Editing a minibinder against a Synechococcales SGNH hydrolase-type esterase domain-containing protein

The target was an SGNH hydrolase-type esterase domain-containing protein from Synechococcales.

Target sequence: MSPAAPLIALGDSITAAGPWSEAFPGRSVLNAGISGNTTVDLLGRLDLLPGLGGATVVLMAGINDLLQGEAPAPVADRILRIRRELLARGAARVVVVATLPCEAARWGPRCLAPVHDLNRRLRGAVPGADFLDLTNLLADGAGLRRSMGLDGLHLGPQAYSLWFKRLEAML

Starting binder sequence: SEFTDEEYAEYKIMRLRNLLKHGYISPIDIRIAKQLIKELNDLGYEVDIKRKDKDGNFYKGEAEVRKK

Co-folded model of the target and the binder:
Amino acid sequence: MSPAAPLIALGDSITAAGPWSEAFPGRSVLNAGISGNTTVDLLGRLDLLPGLGGATVVLMAGINDLLQGEAPAPVADRILRIRRELLARGAARVVVVATLPCEAARWGPRCLAPVHDLNRRLRGAVPGADFLDLTNLLADGAGLRRSMGLDGLHLGPQAYSLWFKRLEAML
Amino acid sequence: SEFTDEEYAEYKIMRLRNLLKHGYISPIDIRIAKQLIKELNDLGYEVDIKRKDKDGNFYKGEAEVRKK
């Protein structure tokens, strides 16, 4: 069996705040999360990533785009373009994580239907082996469950534990 | 296949500087910044933040980063 591939976590504040190195101590891990990033921001900074050769990239994005009022279709297209660009640049694998709904009571209705629309599009386009959907685990009909979040959008430690357990099973 | 210390540090510096460009730094962003500083220190870098609020928390400011 080959050595474990490097892991790159690419995304916004939800990625940035995660305890990635603690969760994957047997891998070389780069946390490439930046608070507030939209998919436009992510696409614009792919050149700043170190060499991707052989890495698995874990990509979660889109909530900031949707909260700013962008429609789900162009956001989905941009996430898929980011995935294609990462593969073209040498990533061995790109796991797309479904965009988590936020709690609508705190963050507004864009947390719900637009997020589900985005994820339907991603699920239809990303091979199932590379698509990780935590929605039913972390959210309900009102969005991110209060037990899983700090403020209805950013994740608490239980949510990261569940995410990383599911991710580990795919690696 | 492994990232070098320099690659880790360069990316963490960029992340820290992006956090500090804005005039407001949320509580989650403060946690992220403190973790980045710790990680940079562990890689042998010194980090100075020029502007802090009265409680010692970061706000719109400048990070000076130097390798020891």

All structures and binding outcomes here were predicted by computation, and none were measured.

The first candidate, combining Phe3Leu, Asp29Tyr and Arg31Leu, had far lower predicted affinity than the incumbent, the starting design. Binder Phe3 had rested against target Pro6, Ile8, Ser28, Val29, Leu30 and Pro50, a mostly nonpolar patch. Binder Asp29 had hydrogen-bonded to target Ser35, and Arg31 had grazed target Leu150. The candidate could not be placed reliably, and no single edit could be blamed.

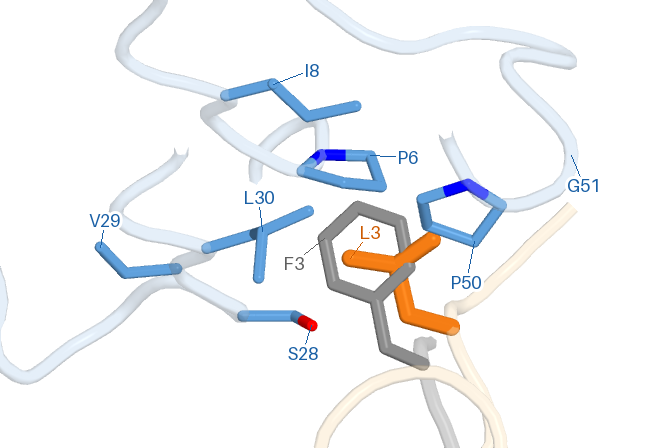
Phe3Leu is shown with the old side chain gray, the new one orange, and target residues including Pro6, Leu30 and Pro50 blue. The close-ups each come from a single predicted structure, whose polar contacts are dashed; the text follows the consensus of the predictions, so the two can differ.

Arg31His gave a modelled interface about as good as the incumbent's. In the binder's second helix, histidine lay against target Ala17, replacing arginine's glancing contact with target Leu150. The edit was not kept.

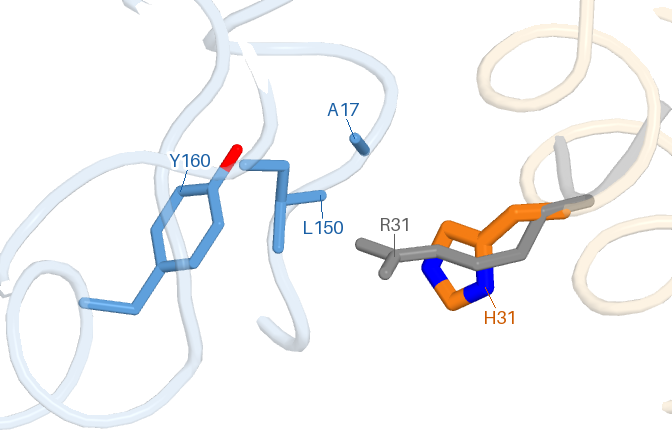
Arg31His is shown with target Ala17, Leu150 and Tyr160.

Tyr11His, in the first helix, was expected to leave binding about as it was. The smaller ring still met target Leu30 and Ala32 but lost target Leu48, Leu49 and a hydrogen bond to Arg45. Two hydrogen bonds to target Ser28 also disappeared. The contacts did not explain this tolerance, and tyrosine stayed.

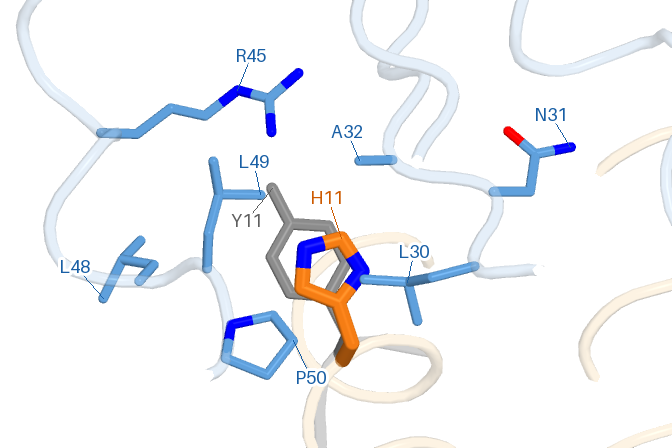
Tyr11His is shown with target Leu30, Ala32, Arg45 and Leu48.

With Arg15Ile, Leu19Lys and Asp29Arg in place, the binder fell far behind the incumbent in the predictions, with no dependable bound arrangement. Binder Arg15 had hydrogen-bonded to the target backbone at Ala16, Asn31 and Gly33, which an isoleucine side chain cannot do. The other edits put positive charges near target Ser35. Any of these changes might have contributed.

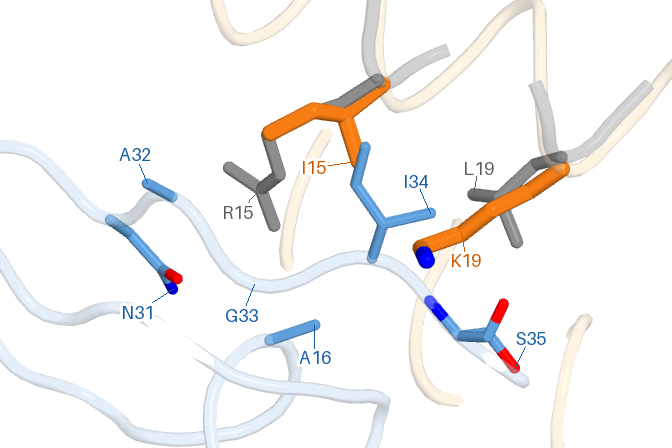
Arg15Ile and Leu19Lys are shown with target Ala16, Asn31, Gly33 and Ser35.

Once Arg15Gln was introduced, the design became a tighter predicted binder and the new incumbent. This first-helix glutamine kept the hydrogen bonds to target Asn31 and Gly33, while binder Gln35 took over the bond to target Ala16 and binder Ile32 gained contact with target Ser13. A shorter, neutral side chain may have satisfied the target backbone while letting the second helix settle closer.

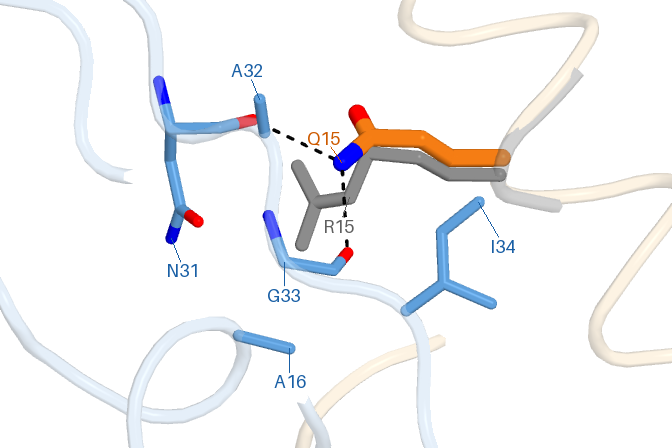
Arg15Gln is shown with target Ala16, Asn31 and Gly33.

In silico, Ser1Ala, Phe3Glu and Ile28Leu together lowered affinity sharply and were discarded. Binder Ser1 had only brushed target Pro6, whereas Ile28 had nestled against target Ala17 and His154. Glutamate would have brought charge into the nonpolar patch, but with three edits and no trustworthy complex, the cause remained open.

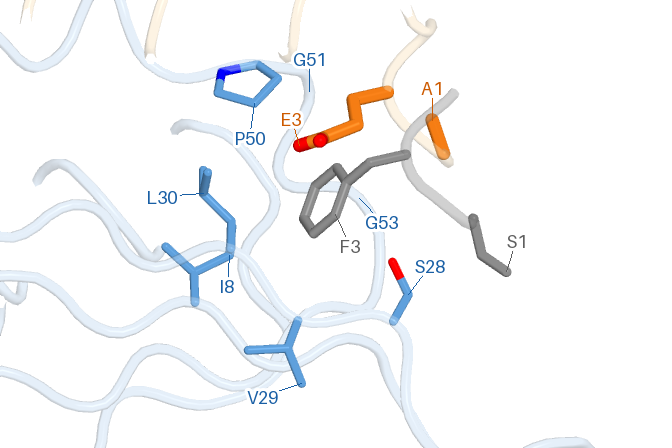
Phe3Glu and Ser1Ala are shown with target Ile8, Leu30, Pro50 and Gly51.

The Gln35Arg candidate had predicted affinity similar to the incumbent's. This second-helix position exchanged its hydrogen bond to the backbone of target Ala16 for a salt bridge with target Glu22. One polar interaction apparently offset the other, and glutamine stayed.

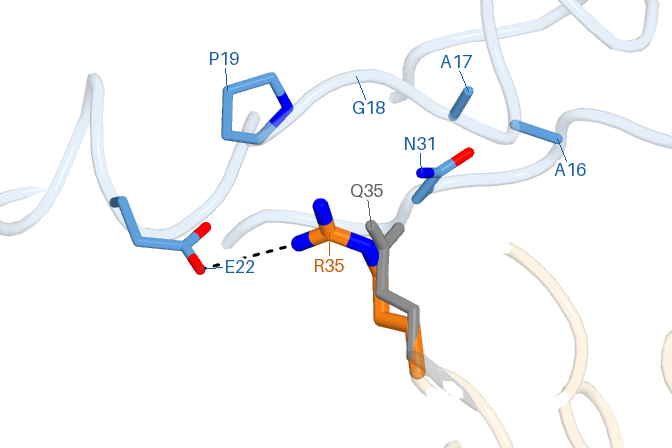
Gln35Arg is shown with target Ala16 and Glu22.

The modelled interface for Phe3Leu alone was likely equal to the incumbent's. In the binder's N-terminal loop, leucine retained only target Pro50 and Gly51, and binder Tyr8 also lost contacts. The edit was not kept, but its tolerance suggested that the first candidate's collapse had involved the other edits.

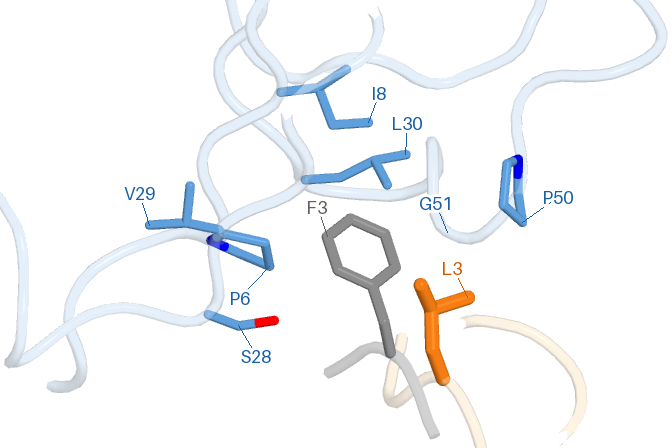
Phe3Leu is shown with target Pro6, Leu30, Pro50 and Gly51.

Arg31Tyr was expected to improve binding and was carried forward. Arginine had by then been hydrogen-bonding to the backbone of target Ala17; tyrosine leaned against that residue instead, while binder Tyr8 lost its bonds to target Ser28 and Val29. A broad ring may cover alanine's methyl group well. Histidine had reached the same residue without benefit, so ring size or the intervening Arg15Gln edit perhaps mattered.

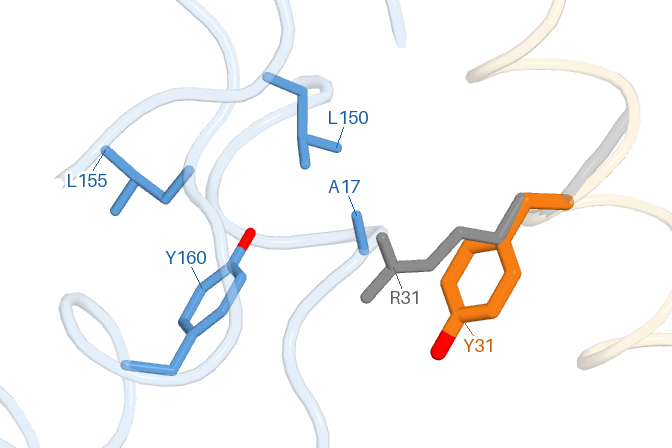
Arg31Tyr is shown with target Ala17, Leu150, Leu155 and Tyr160.

With Phe3Tyr, Ile28Thr and Asp29Tyr in place, the binder was predicted to underperform the incumbent badly and could not be positioned with confidence. The edits added a hydroxyl near target Leu30 and Pro50, reduced nonpolar bulk beside target Ala17 and His154, and removed the carboxylate that bonded target Ser35. Their effects could not be separated.

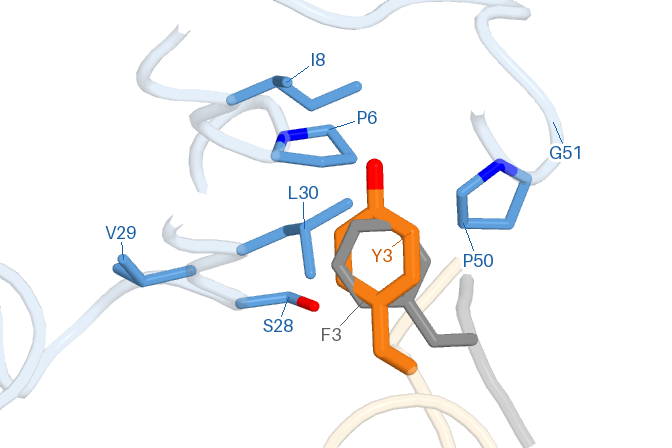
Phe3Tyr is shown with target Pro6, Leu30 and Pro50.

Once Met14Leu was introduced, the design became a weaker predicted binder, so methionine stayed. From the first helix, methionine had touched target Ile34, whereas leucine touched target Leu48 instead, and binder Ser1 lost contact with target Gly51. The flexible, unbranched methionine probably reached the target loop bearing Ile34 more easily.

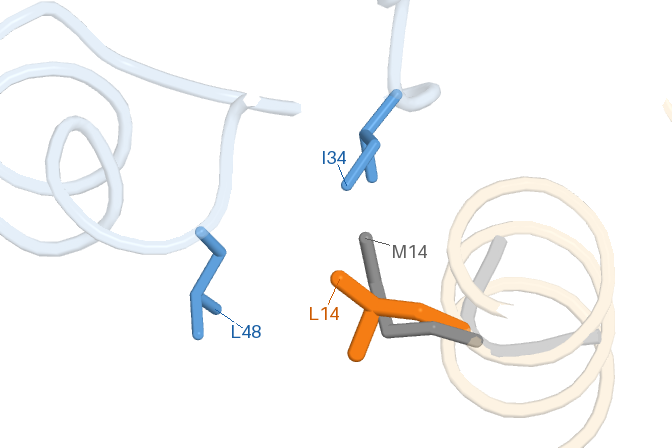
Met14Leu is shown with target Ile34 and Leu48.

In silico, Glu7Gln, Gln15Met and Ile28Leu greatly lowered affinity, leaving no reliable complex. Binder Glu7 had scarcely reached target Pro50. Methionine could not reproduce glutamine's hydrogen bonds to target Asn31 and Gly33, and leucine changed the branching beside target Ala17 and His154. Both were plausible causes, though neither was isolated.

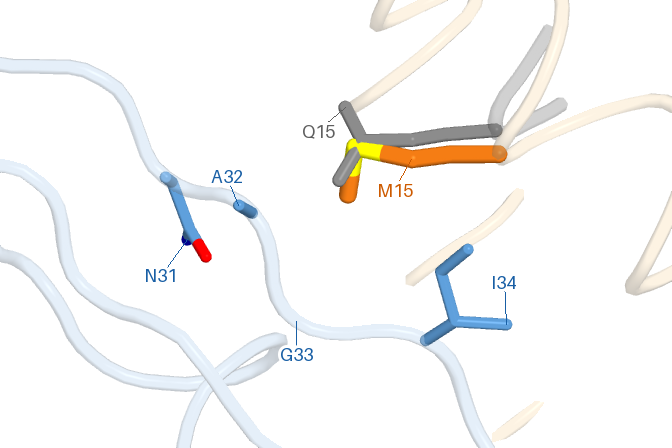
Gln15Met is shown with target Asn31, Gly33 and Ile34.

The Phe3Trp candidate had higher predicted affinity than the incumbent and replaced it. Phenylalanine had by then touched only target Leu30 and Pro50. Tryptophan added target Pro6, Ile8, Ser28 and Val29, and hydrogen-bonded to the backbone of target Gly51. Its indole seemed to suit the patch, offering both a wide nonpolar face and an NH donor.

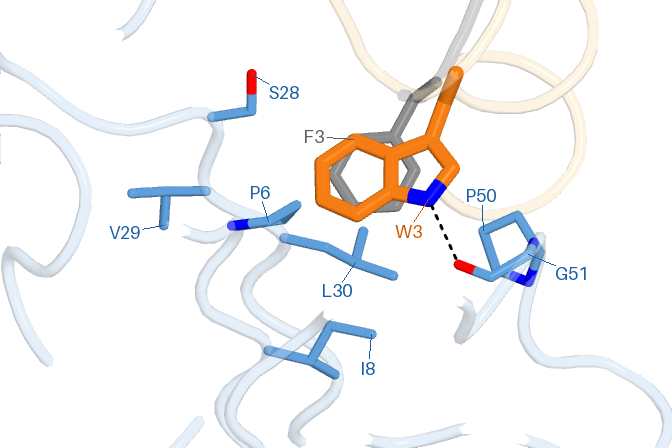
Phe3Trp is shown with target Pro6, Ile8, Leu30, Pro50 and Gly51.

Ile32Val gave a modelled interface far worse than the incumbent's. One carbon smaller, this second-helix side chain still met target Ala16 and Ala17 but no longer reached target Ser13. So large a penalty suggested a need for close fit against this helical surface, although one lost contact may not explain it all.

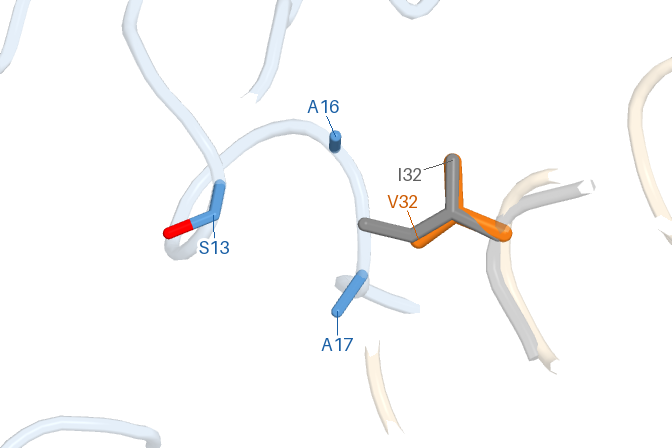
Ile32Val is shown with target Ser13, Ala16 and Ala17.

Glu2Val, Asn18Thr and Ile30Ala together were expected to improve binding, and all were kept. Binder Val2 preserved the contact with target Pro6 and added packing and a backbone hydrogen bond to target Ser28. Binder Thr18 met target Ile34 as asparagine had, and position 30 made no lasting target contact before or after. The visible gain lay at valine, but the credit belonged to the set.

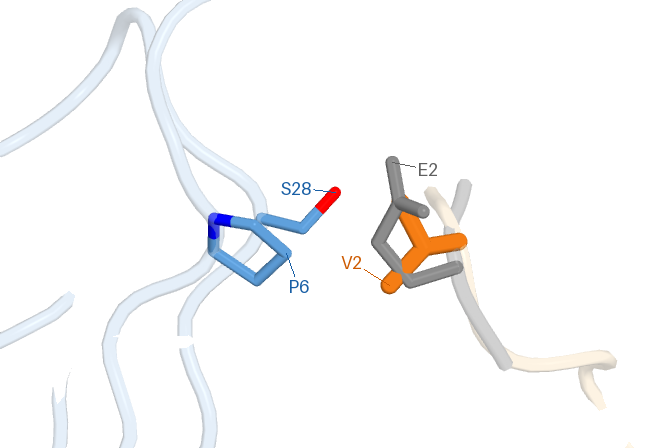
Glu2Val is shown with target Pro6 and Ser28.

With Gln35Arg in place on this newer design, the binder roughly matched the incumbent in predicted binding. Glutamine no longer had a stable target partner, and arginine again formed a salt bridge with target Glu22. Such pairs often gain little when water competes for them, which may explain both results. The edit was not kept.

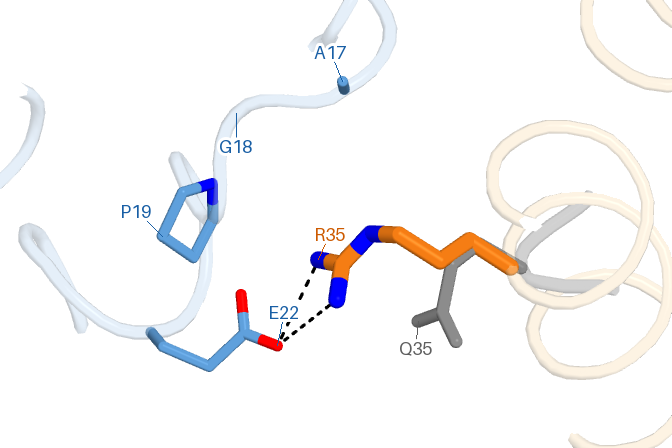
Gln35Arg is shown with target Ala17, Pro19 and Glu22.

The best design overall carried Glu2Val, Phe3Trp, Arg15Gln, Asn18Thr, Ile30Ala and Arg31Tyr. It was predicted to bind far better than the starting design, through a confidently modelled interface.

Final binder sequence: SVWTDEEYAEYKIMQLRTLLKHGYISPIDAYIAKQLIKELNDLGYEVDIKRKDKDGNFYKGEAEVRKK

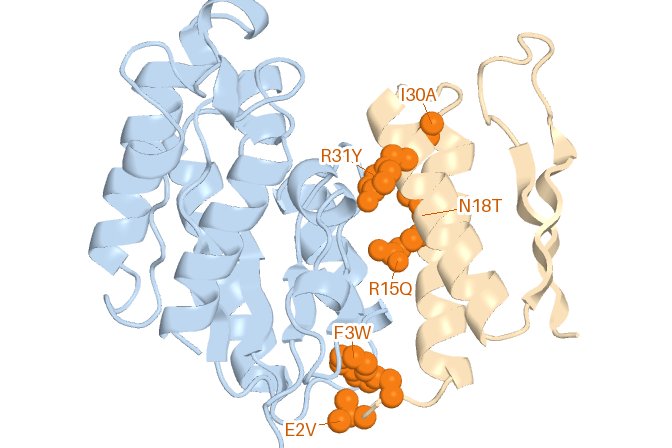
The final complex is shown with the target pale blue, the binder pale orange, and side chains that differ from the start as orange spheres.

Against this target, the predictions favored tryptophan at binder position 3 to cover the patch around target Pro6, Leu30 and Pro50, with binder Val2 alongside. In the first helix, they favored neutral, polar Gln15 facing the backbone of target Asn31 and Gly33, and flexible Met14 beside target Ile34. Binder position 11 accepted either tyrosine or histidine. In the second helix, they favored aromatic Tyr31 against target Ala17 and the full nonpolar bulk of Ile32 against target Ser13, Ala16 and Ala17.

The predictions disfavored valine at binder position 32 and leucine at 14, and gave no clear reward for a salt bridge to target Glu22. Every candidate that altered binder Ile28 or Asp29 fared far worse. Those edits never came alone, so keeping isoleucine against target His154 and aspartate bonded to target Ser35 remained a sensible precaution rather than a demonstrated requirement.